Engineer: The target is an anti-sigma factor from Gordonia.

Target sequence: MNPLPEPPYSADLLADYDAGVLSPEVSAHLRSHLNDDARAQRILAALAATRAELASTPPPLQEVPAAVAERLQHLVEGLGNTSA

Starting binder: SASHEKVMEEILEYGRERWKEAGFSEEQIRYGEYLTKWKYEQVKERLSPSELAEALLQQVKEYLSYVLAKQQ

Backbone model:
Amino acid sequence: MNPLPEPPYSADLLADYDAGVLSPEVSAHLRSHLNDDARAQRILAALAATRAELASTPPPLQEVPAAVAERLQHLVEGLGNTSA
Amino acid sequence: SASHEKVMEEILEYGRERWKEAGFSEEQIRYGEYLTKWKYEQVKERLSPSELAEALLQQVKEYLSYVLAKQQ
Repeated sequence: MNPLPEPPYSADLLADYDAGVLSPEVSAHLRSHLNDDARAQRILAALAATRAELASTPPPLQEVPAAVAERLQHLVEGLGNTSA
Repeated sequence: SASHEKVMEEILEYGRERWKEAGFSEEQIRYGEYLTKWKYEQVKERLSPSELAEALLQQVKEYLSYVLAKQQ
């Protein structure tokens, strides 16, 4: 049995809630309690504001090192070949 | 799907290592993971595993550049 989270809610938990990766039960629990939790609302607002800032003023991308590109290419090729 | 989840886990591991190498704090690394998970949930139903890998890698690189630019 996994107990439902209690306030104060951690930034990590709120980040997972906002991203959508929590179970439906936990998400519904948080959703029903966030209207009365000003601290949690400020954290969620900060998460969204930073995300919006990144989207509106994208920085120059850094080059991916060749070794990393090869690893990702191998990962993608392996997924396309399916381990069966 | 299991393939989509495996891609997300690989990209999260890659991102954590790259952000750590760049000197990100633990809080900055956790935020990068949040962005990657957020992107995954936005796109996973529409993209193949290979398209997903490209989208998540792009997110990792954008966050890396974003933090480095703000540290200037």

All structures and binding outcomes here are computed, not measured.

The first candidate is p.Glu41Tyr. Is predicted binding up, down or flat?

Analyst: Down. Glu41, on the binder's second helix, rests against the target's loop residues Gly20 and Val21. With tyrosine there is no reliable model of the complex, so its contacts are unknown. The ring may be too bulky this close to the target's backbone. The starting design remains the reference.

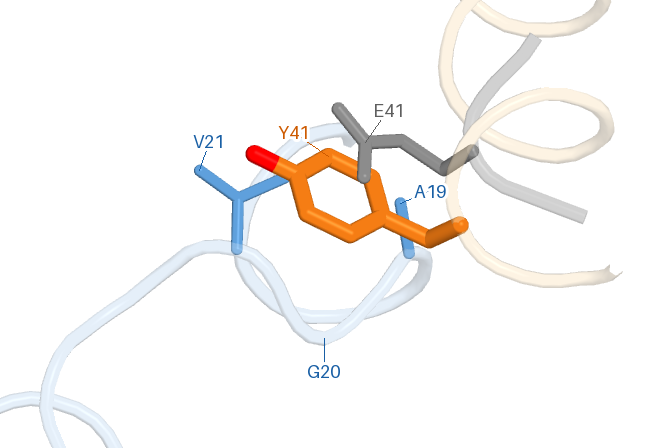
The p.Glu41Tyr swap beside target Ala19, Gly20 and Val21, with the old side chain gray, the new one orange and target residues blue. Throughout, dashed lines are the polar contacts of just the one model drawn; some don't hold up in repeat predictions, and the text doesn't count them.

Engineer: What does p.Tyr34Met do to the modelled strength of the complex?

Analyst: It weakens it greatly. Binder Tyr34, also on the second helix, nestles among target Ala15, Asp18, Ala19 and Leu47, and hydrogen bonds to Asp18 and Arg51. The methionine candidate cannot be placed with confidence. Methionine is hydrophobic, but it probably cannot stand in for a flat ring with a polar tip.

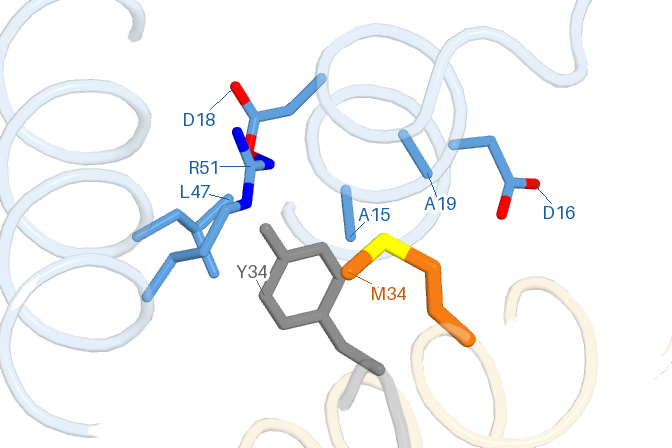
The p.Tyr34Met swap with target Ala15, Asp18, Ala19, Leu47 and Arg51.

Engineer: Is p.Arg30Tyr harmful or helpful?

Analyst: Very harmful, according to the prediction. Binder Arg30, one turn before Tyr34, lies against target Asp12 and forms a salt bridge with it. No dependable arrangement emerges for the candidate. Tyrosine has no positive charge to offer the aspartate, which is a likely cause.

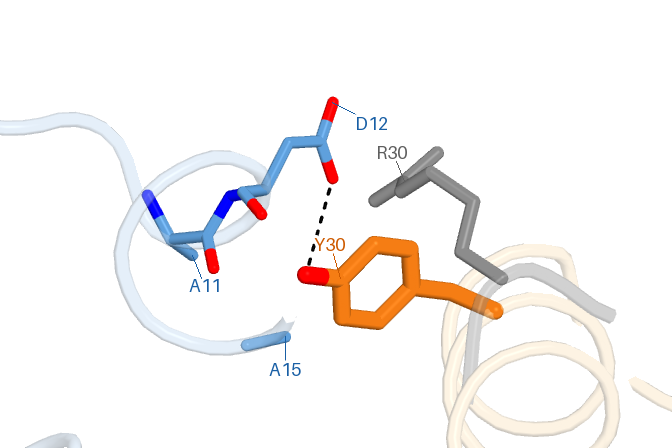
The p.Arg30Tyr swap with target Ala11, Asp12 and Ala15.

Engineer: True or false: p.Glu62Val would boost the binder's predicted affinity.

Analyst: False; predicted affinity falls steeply. Glu62, on the binder's third helix, only grazes target Leu54, Pro59 and Leu61, yet valine leaves the binding geometry uncertain. Such light contacts do not explain so large a drop. One possibility is that valine, which branches next to the backbone, suits the helix poorly.

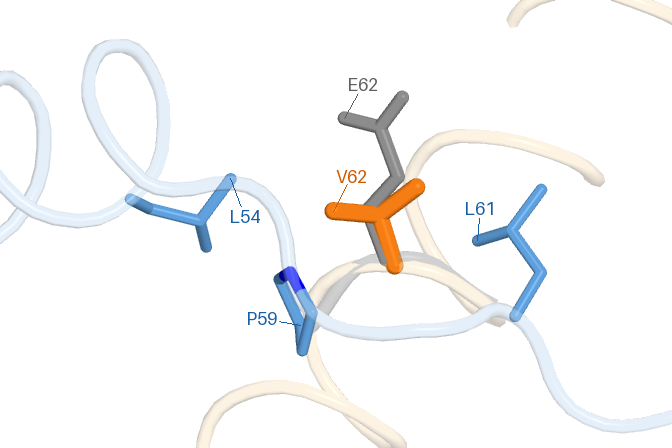
The p.Glu62Val candidate laid onto the earlier design's pose, with target Leu54, Pro59 and Leu61.

Engineer: Where does p.Lys61Glu stand relative to the reference?

Analyst: Ahead in predicted binding, so it becomes the new reference. Lys61, on the binder's third helix, leans on target Val64, whereas glutamate just brushes target Gln62 and Val64. The contacts alone do not account for the gain. A negative charge may suit a target that is acidic overall no better than a positive one, so the cause remains open.

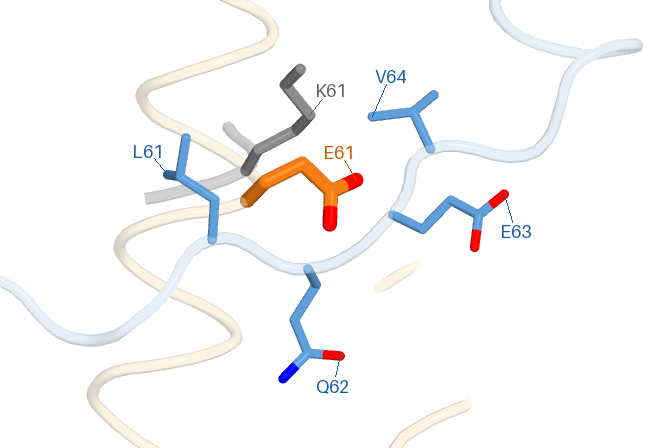
The p.Lys61Glu swap with target Leu61, Gln62, Glu63 and Val64.

Engineer: With p.Glu41Ser added, is computed binding up, down or flat?

Analyst: Up. In the reference, binder Glu41 lies against target Ala19, Gly20 and Val21. Serine instead hydrogen bonds to the backbone of Ala19 and Gly20. A short side chain with a hydroxyl seems well matched to the backbone exposed where the target's helix gives way to a loop. The reference now carries Ser41 and Glu61.

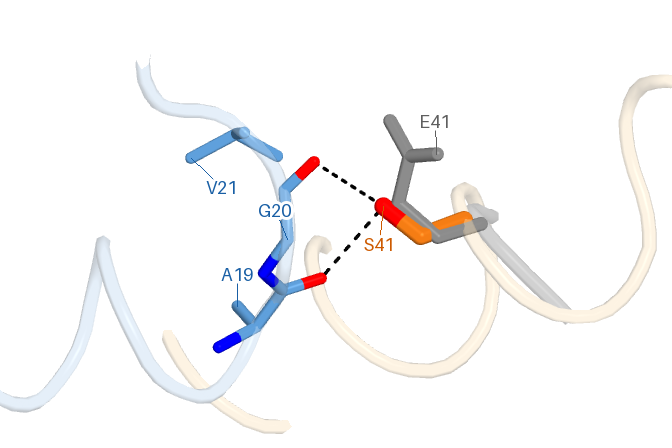
The p.Glu41Ser swap with target Ala19, Gly20 and Val21.

Engineer: How does p.Tyr34Arg affect the strength of the complex?

Analyst: The complex is predicted to be much weaker. Binder Tyr34 fits against target Ala15, Ala19 and Leu47 while bonding to Asp18 and Arg51, and arginine yields no trustworthy placement. It could in principle pair with target Asp18, but a charge among those nonpolar residues, and near Arg51, is probably costly.

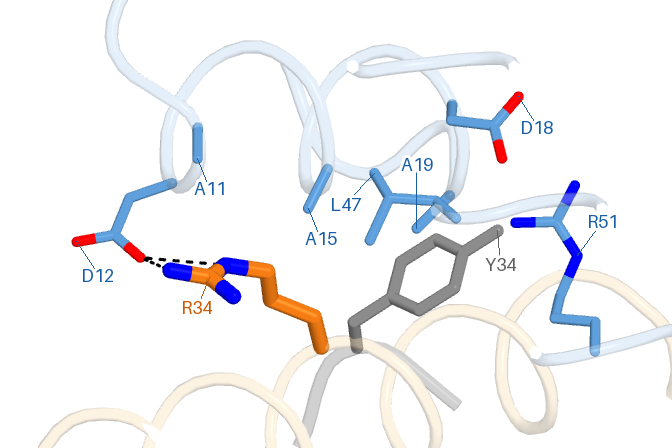
The p.Tyr34Arg swap with target Asp12, Ala15, Asp18, Ala19, Leu47 and Arg51.

Engineer: Does p.Lys6Ile help or harm predicted binding?

Analyst: Neither, apparently. Lys6, on the binder's first helix, touches target Leu79, and isoleucine does the same. The hydrocarbon stretch of lysine may already supply all the nonpolar surface this contact needs. The reference keeps Lys6.

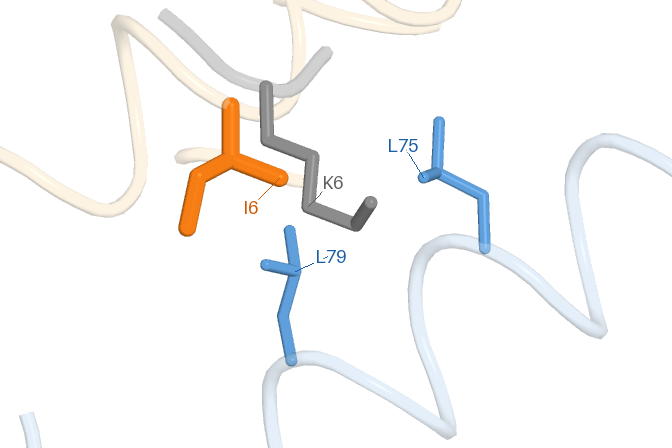
The p.Lys6Ile swap with target Leu75 and Leu79.

Engineer: True or false: p.Tyr31Lys would raise the expected affinity.

Analyst: False; it is expected to go down. Tyr31, on the binder's second helix, presses against target Leu47 and Thr50 and hydrogen bonds to the backbone of Leu47 and Arg51. Lysine keeps only a glancing contact with Thr50, and binder Tyr63 also loses touch with target Leu54. A flexible, charged chain seems a poor substitute for a ring that holds a hydroxyl against the target's helix.

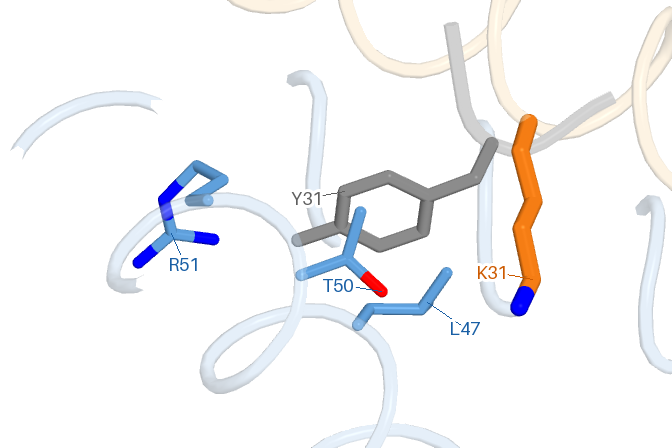
The p.Tyr31Lys swap with target Leu47, Thr50 and Arg51.

Engineer: Where does p.Leu35Phe fall against the reference?

Analyst: Far behind in modelled binding. Leu35, on the binder's second helix, sits against target Arg51. Phenylalanine reaches target Thr50 and Leu54 as well, and binder Ser65 picks up target Pro59. However, binder Tyr31 loses its hydrogen bonds to the target's backbone, and binder Tyr63 parts from target Leu54. The larger ring appears to make its contacts at the expense of more valuable ones nearby.

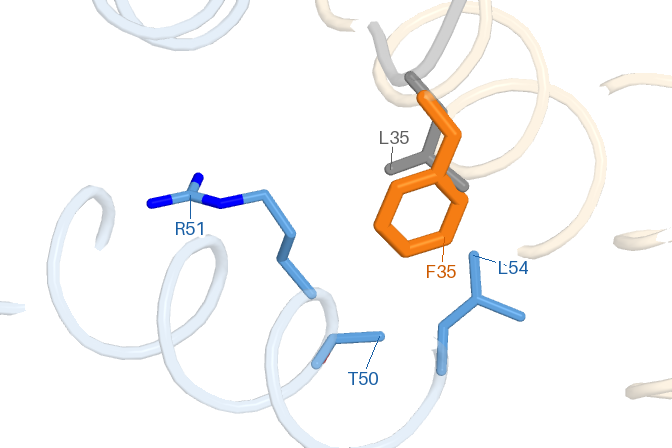
The p.Leu35Phe swap with target Thr50, Arg51 and Leu54.

Engineer: Up, down or flat: predicted binding after p.Tyr31Ile?

Analyst: Down. Isoleucine scarcely reaches target Thr50, and the tyrosine's packing with target Leu47 and its backbone hydrogen bonds are gone. Binder Tyr63 again loses target Leu54. Since a charged and a nonpolar replacement both fall short, the position probably depends on tyrosine's reach, its hydroxyl or both.

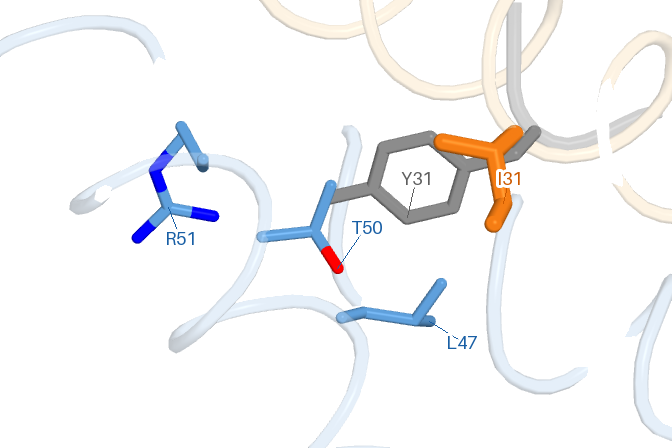
The p.Tyr31Ile swap with target Leu47, Thr50 and Arg51.

Engineer: What does p.Ser41Arg do to the computed strength of the complex?

Analyst: It weakens it sharply. Arginine lies against target Ala19 and Gly20 without serine's hydrogen bonds to their backbone. On the binder's third helix, Gln58 gains contact with target Leu61, and Ser65 with target Pro59 and Pro60, while binder Ser3 and Lys6 come away from target Leu79. These distant changes suggest that a long side chain here shifts how the whole binder sits.

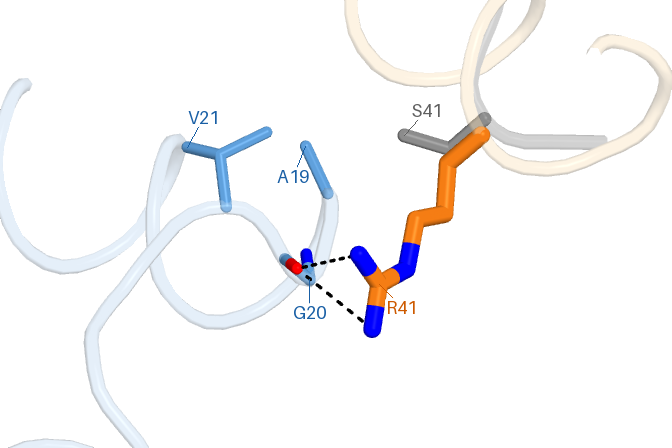
The p.Ser41Arg swap with target Ala19, Gly20 and Val21.

Engineer: Is p.Ser50Trp helpful or harmful in the prediction?

Analyst: Harmful, apparently. Ser50, near the start of the binder's third helix, hardly meets target Val76. Tryptophan spreads across target Leu72, Gln73 and Val76, so the contacts offer no explanation for the loss. Covering more of the target does not guarantee a better candidate.

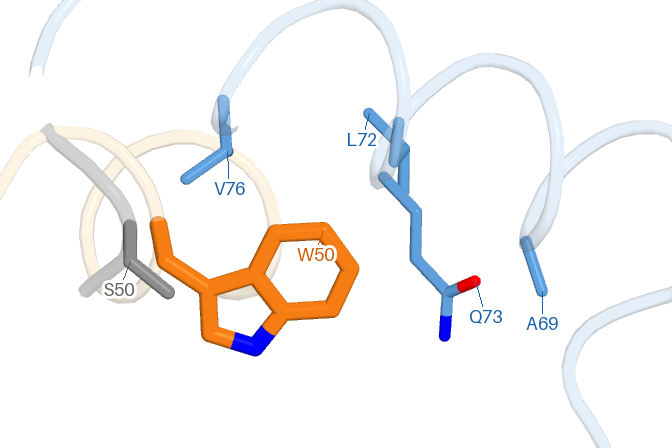
The p.Ser50Trp swap with target Ala69, Leu72, Gln73 and Val76.

Engineer: True or false: p.Tyr34Phe would increase affinity for the target.

Analyst: False; modelled affinity drops a long way, and the complex has no convincing arrangement. Phenylalanine keeps the ring that meets target Ala15, Ala19 and Leu47 in the reference, and lacks only the hydroxyl. That points to the hydrogen bonds with target Asp18 and Arg51 as central, and it fits the methionine and arginine results too.

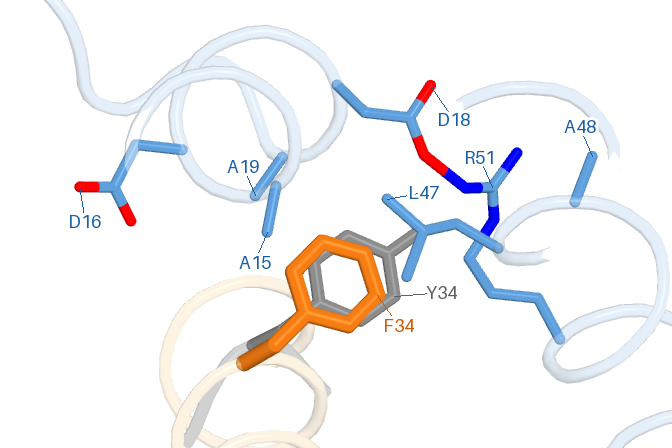
The p.Tyr34Phe swap with target Ala15, Asp18, Ala19, Leu47 and Arg51.

Engineer: How does p.Leu35Glu compare with the reference?

Analyst: It trails far behind in predicted binding. Where leucine simply rests on target Arg51, glutamate forms a salt bridge with it and touches target Thr50 and Leu54. Binder Tyr34 also gains a hydrogen bond to target Asp12. But binder Tyr31 loses target Thr50 and its bonds to the backbone of Leu47 and Arg51. Phenylalanine at position 35 costs those same bonds, so leucine's value may lie in letting Tyr31 settle into place.

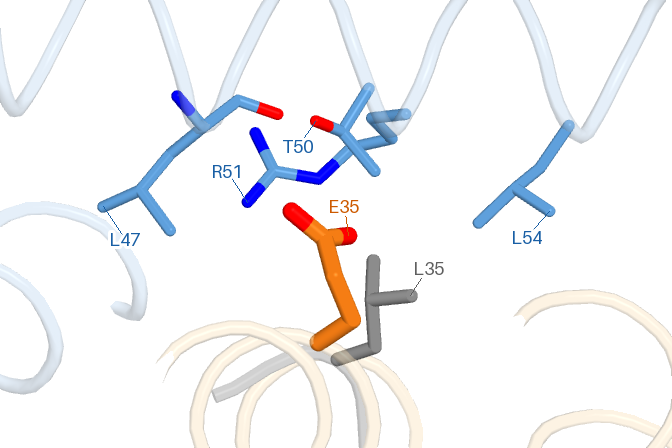
The p.Leu35Glu swap with target Leu47, Thr50, Arg51 and Leu54.

Engineer: Is predicted binding up, down or flat after p.Glu62His?

Analyst: Up, and this candidate becomes the reference. Before the swap, binder Glu62 rests on target Pro60. Histidine fits against target Leu54, Pro58, Pro59 and Pro60, and hydrogen bonds to both the backbone and side chain of Thr57. Binder Pro49 also gains contact with target Val76. A flat, polar ring can lie against prolines while making hydrogen bonds, a combination that neither glutamate nor valine offers and a plausible reason for the gain.

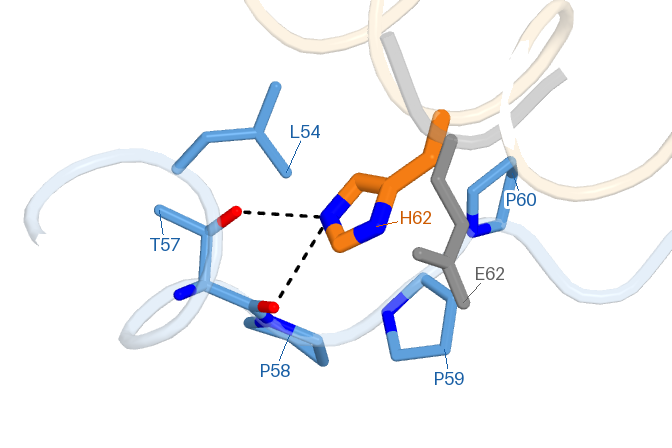
The p.Glu62His swap with target Leu54, Thr57, Pro58, Pro59 and Pro60.

Engineer: Which design is best overall?

Analyst: The one combining p.Glu41Ser, p.Lys61Glu and p.Glu62His. It is predicted to bind far better than the start, and its interface is modelled with confidence.

Final binder: SASHEKVMEEILEYGRERWKEAGFSEEQIRYGEYLTKWKYSQVKERLSPSELAEALLQQVEHYLSYVLAKQQ

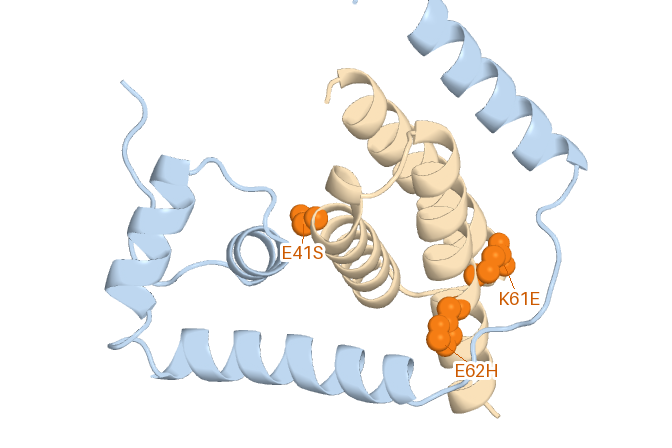
The whole final complex, with the target pale blue, the binder pale orange and the side chains that differ from the start as orange spheres.

Engineer: What does this target want from a binder?

Analyst: The predictions favor a second helix anchored by tyrosines. Binder Tyr34 needs its hydroxyl for target Asp18 and Arg51, and binder Tyr31 reaches the backbone of target Leu47 and Arg51. Around them, the favored binder residues are a positive Arg30 facing target Asp12, a modest, nonpolar Leu35, and a small, polar Ser41, which in the final model bonds to the backbone of target Ala19.

On the third helix, they favor a polar ring, His62, against the target's proline-rich loop, and Glu61, which ends up hydrogen bonded to target Gln62. The final model also pairs binder Glu10, Lys37 and Lys70 with target Arg71, Asp16 and Glu53, respectively, and sets binder Ile11, Tyr14 and Leu57 against the patch around target Val68 and Leu72, though no swap tests these.

The predictions argue against bulky residues at binder positions 41 and 50, valine at 62, replacing Arg30, Tyr31 or Tyr34, and swaps at 35 that disturb Tyr31. Extra packing or a new salt bridge appears to be a poor trade when it costs the hydrogen bonds that seat the second helix.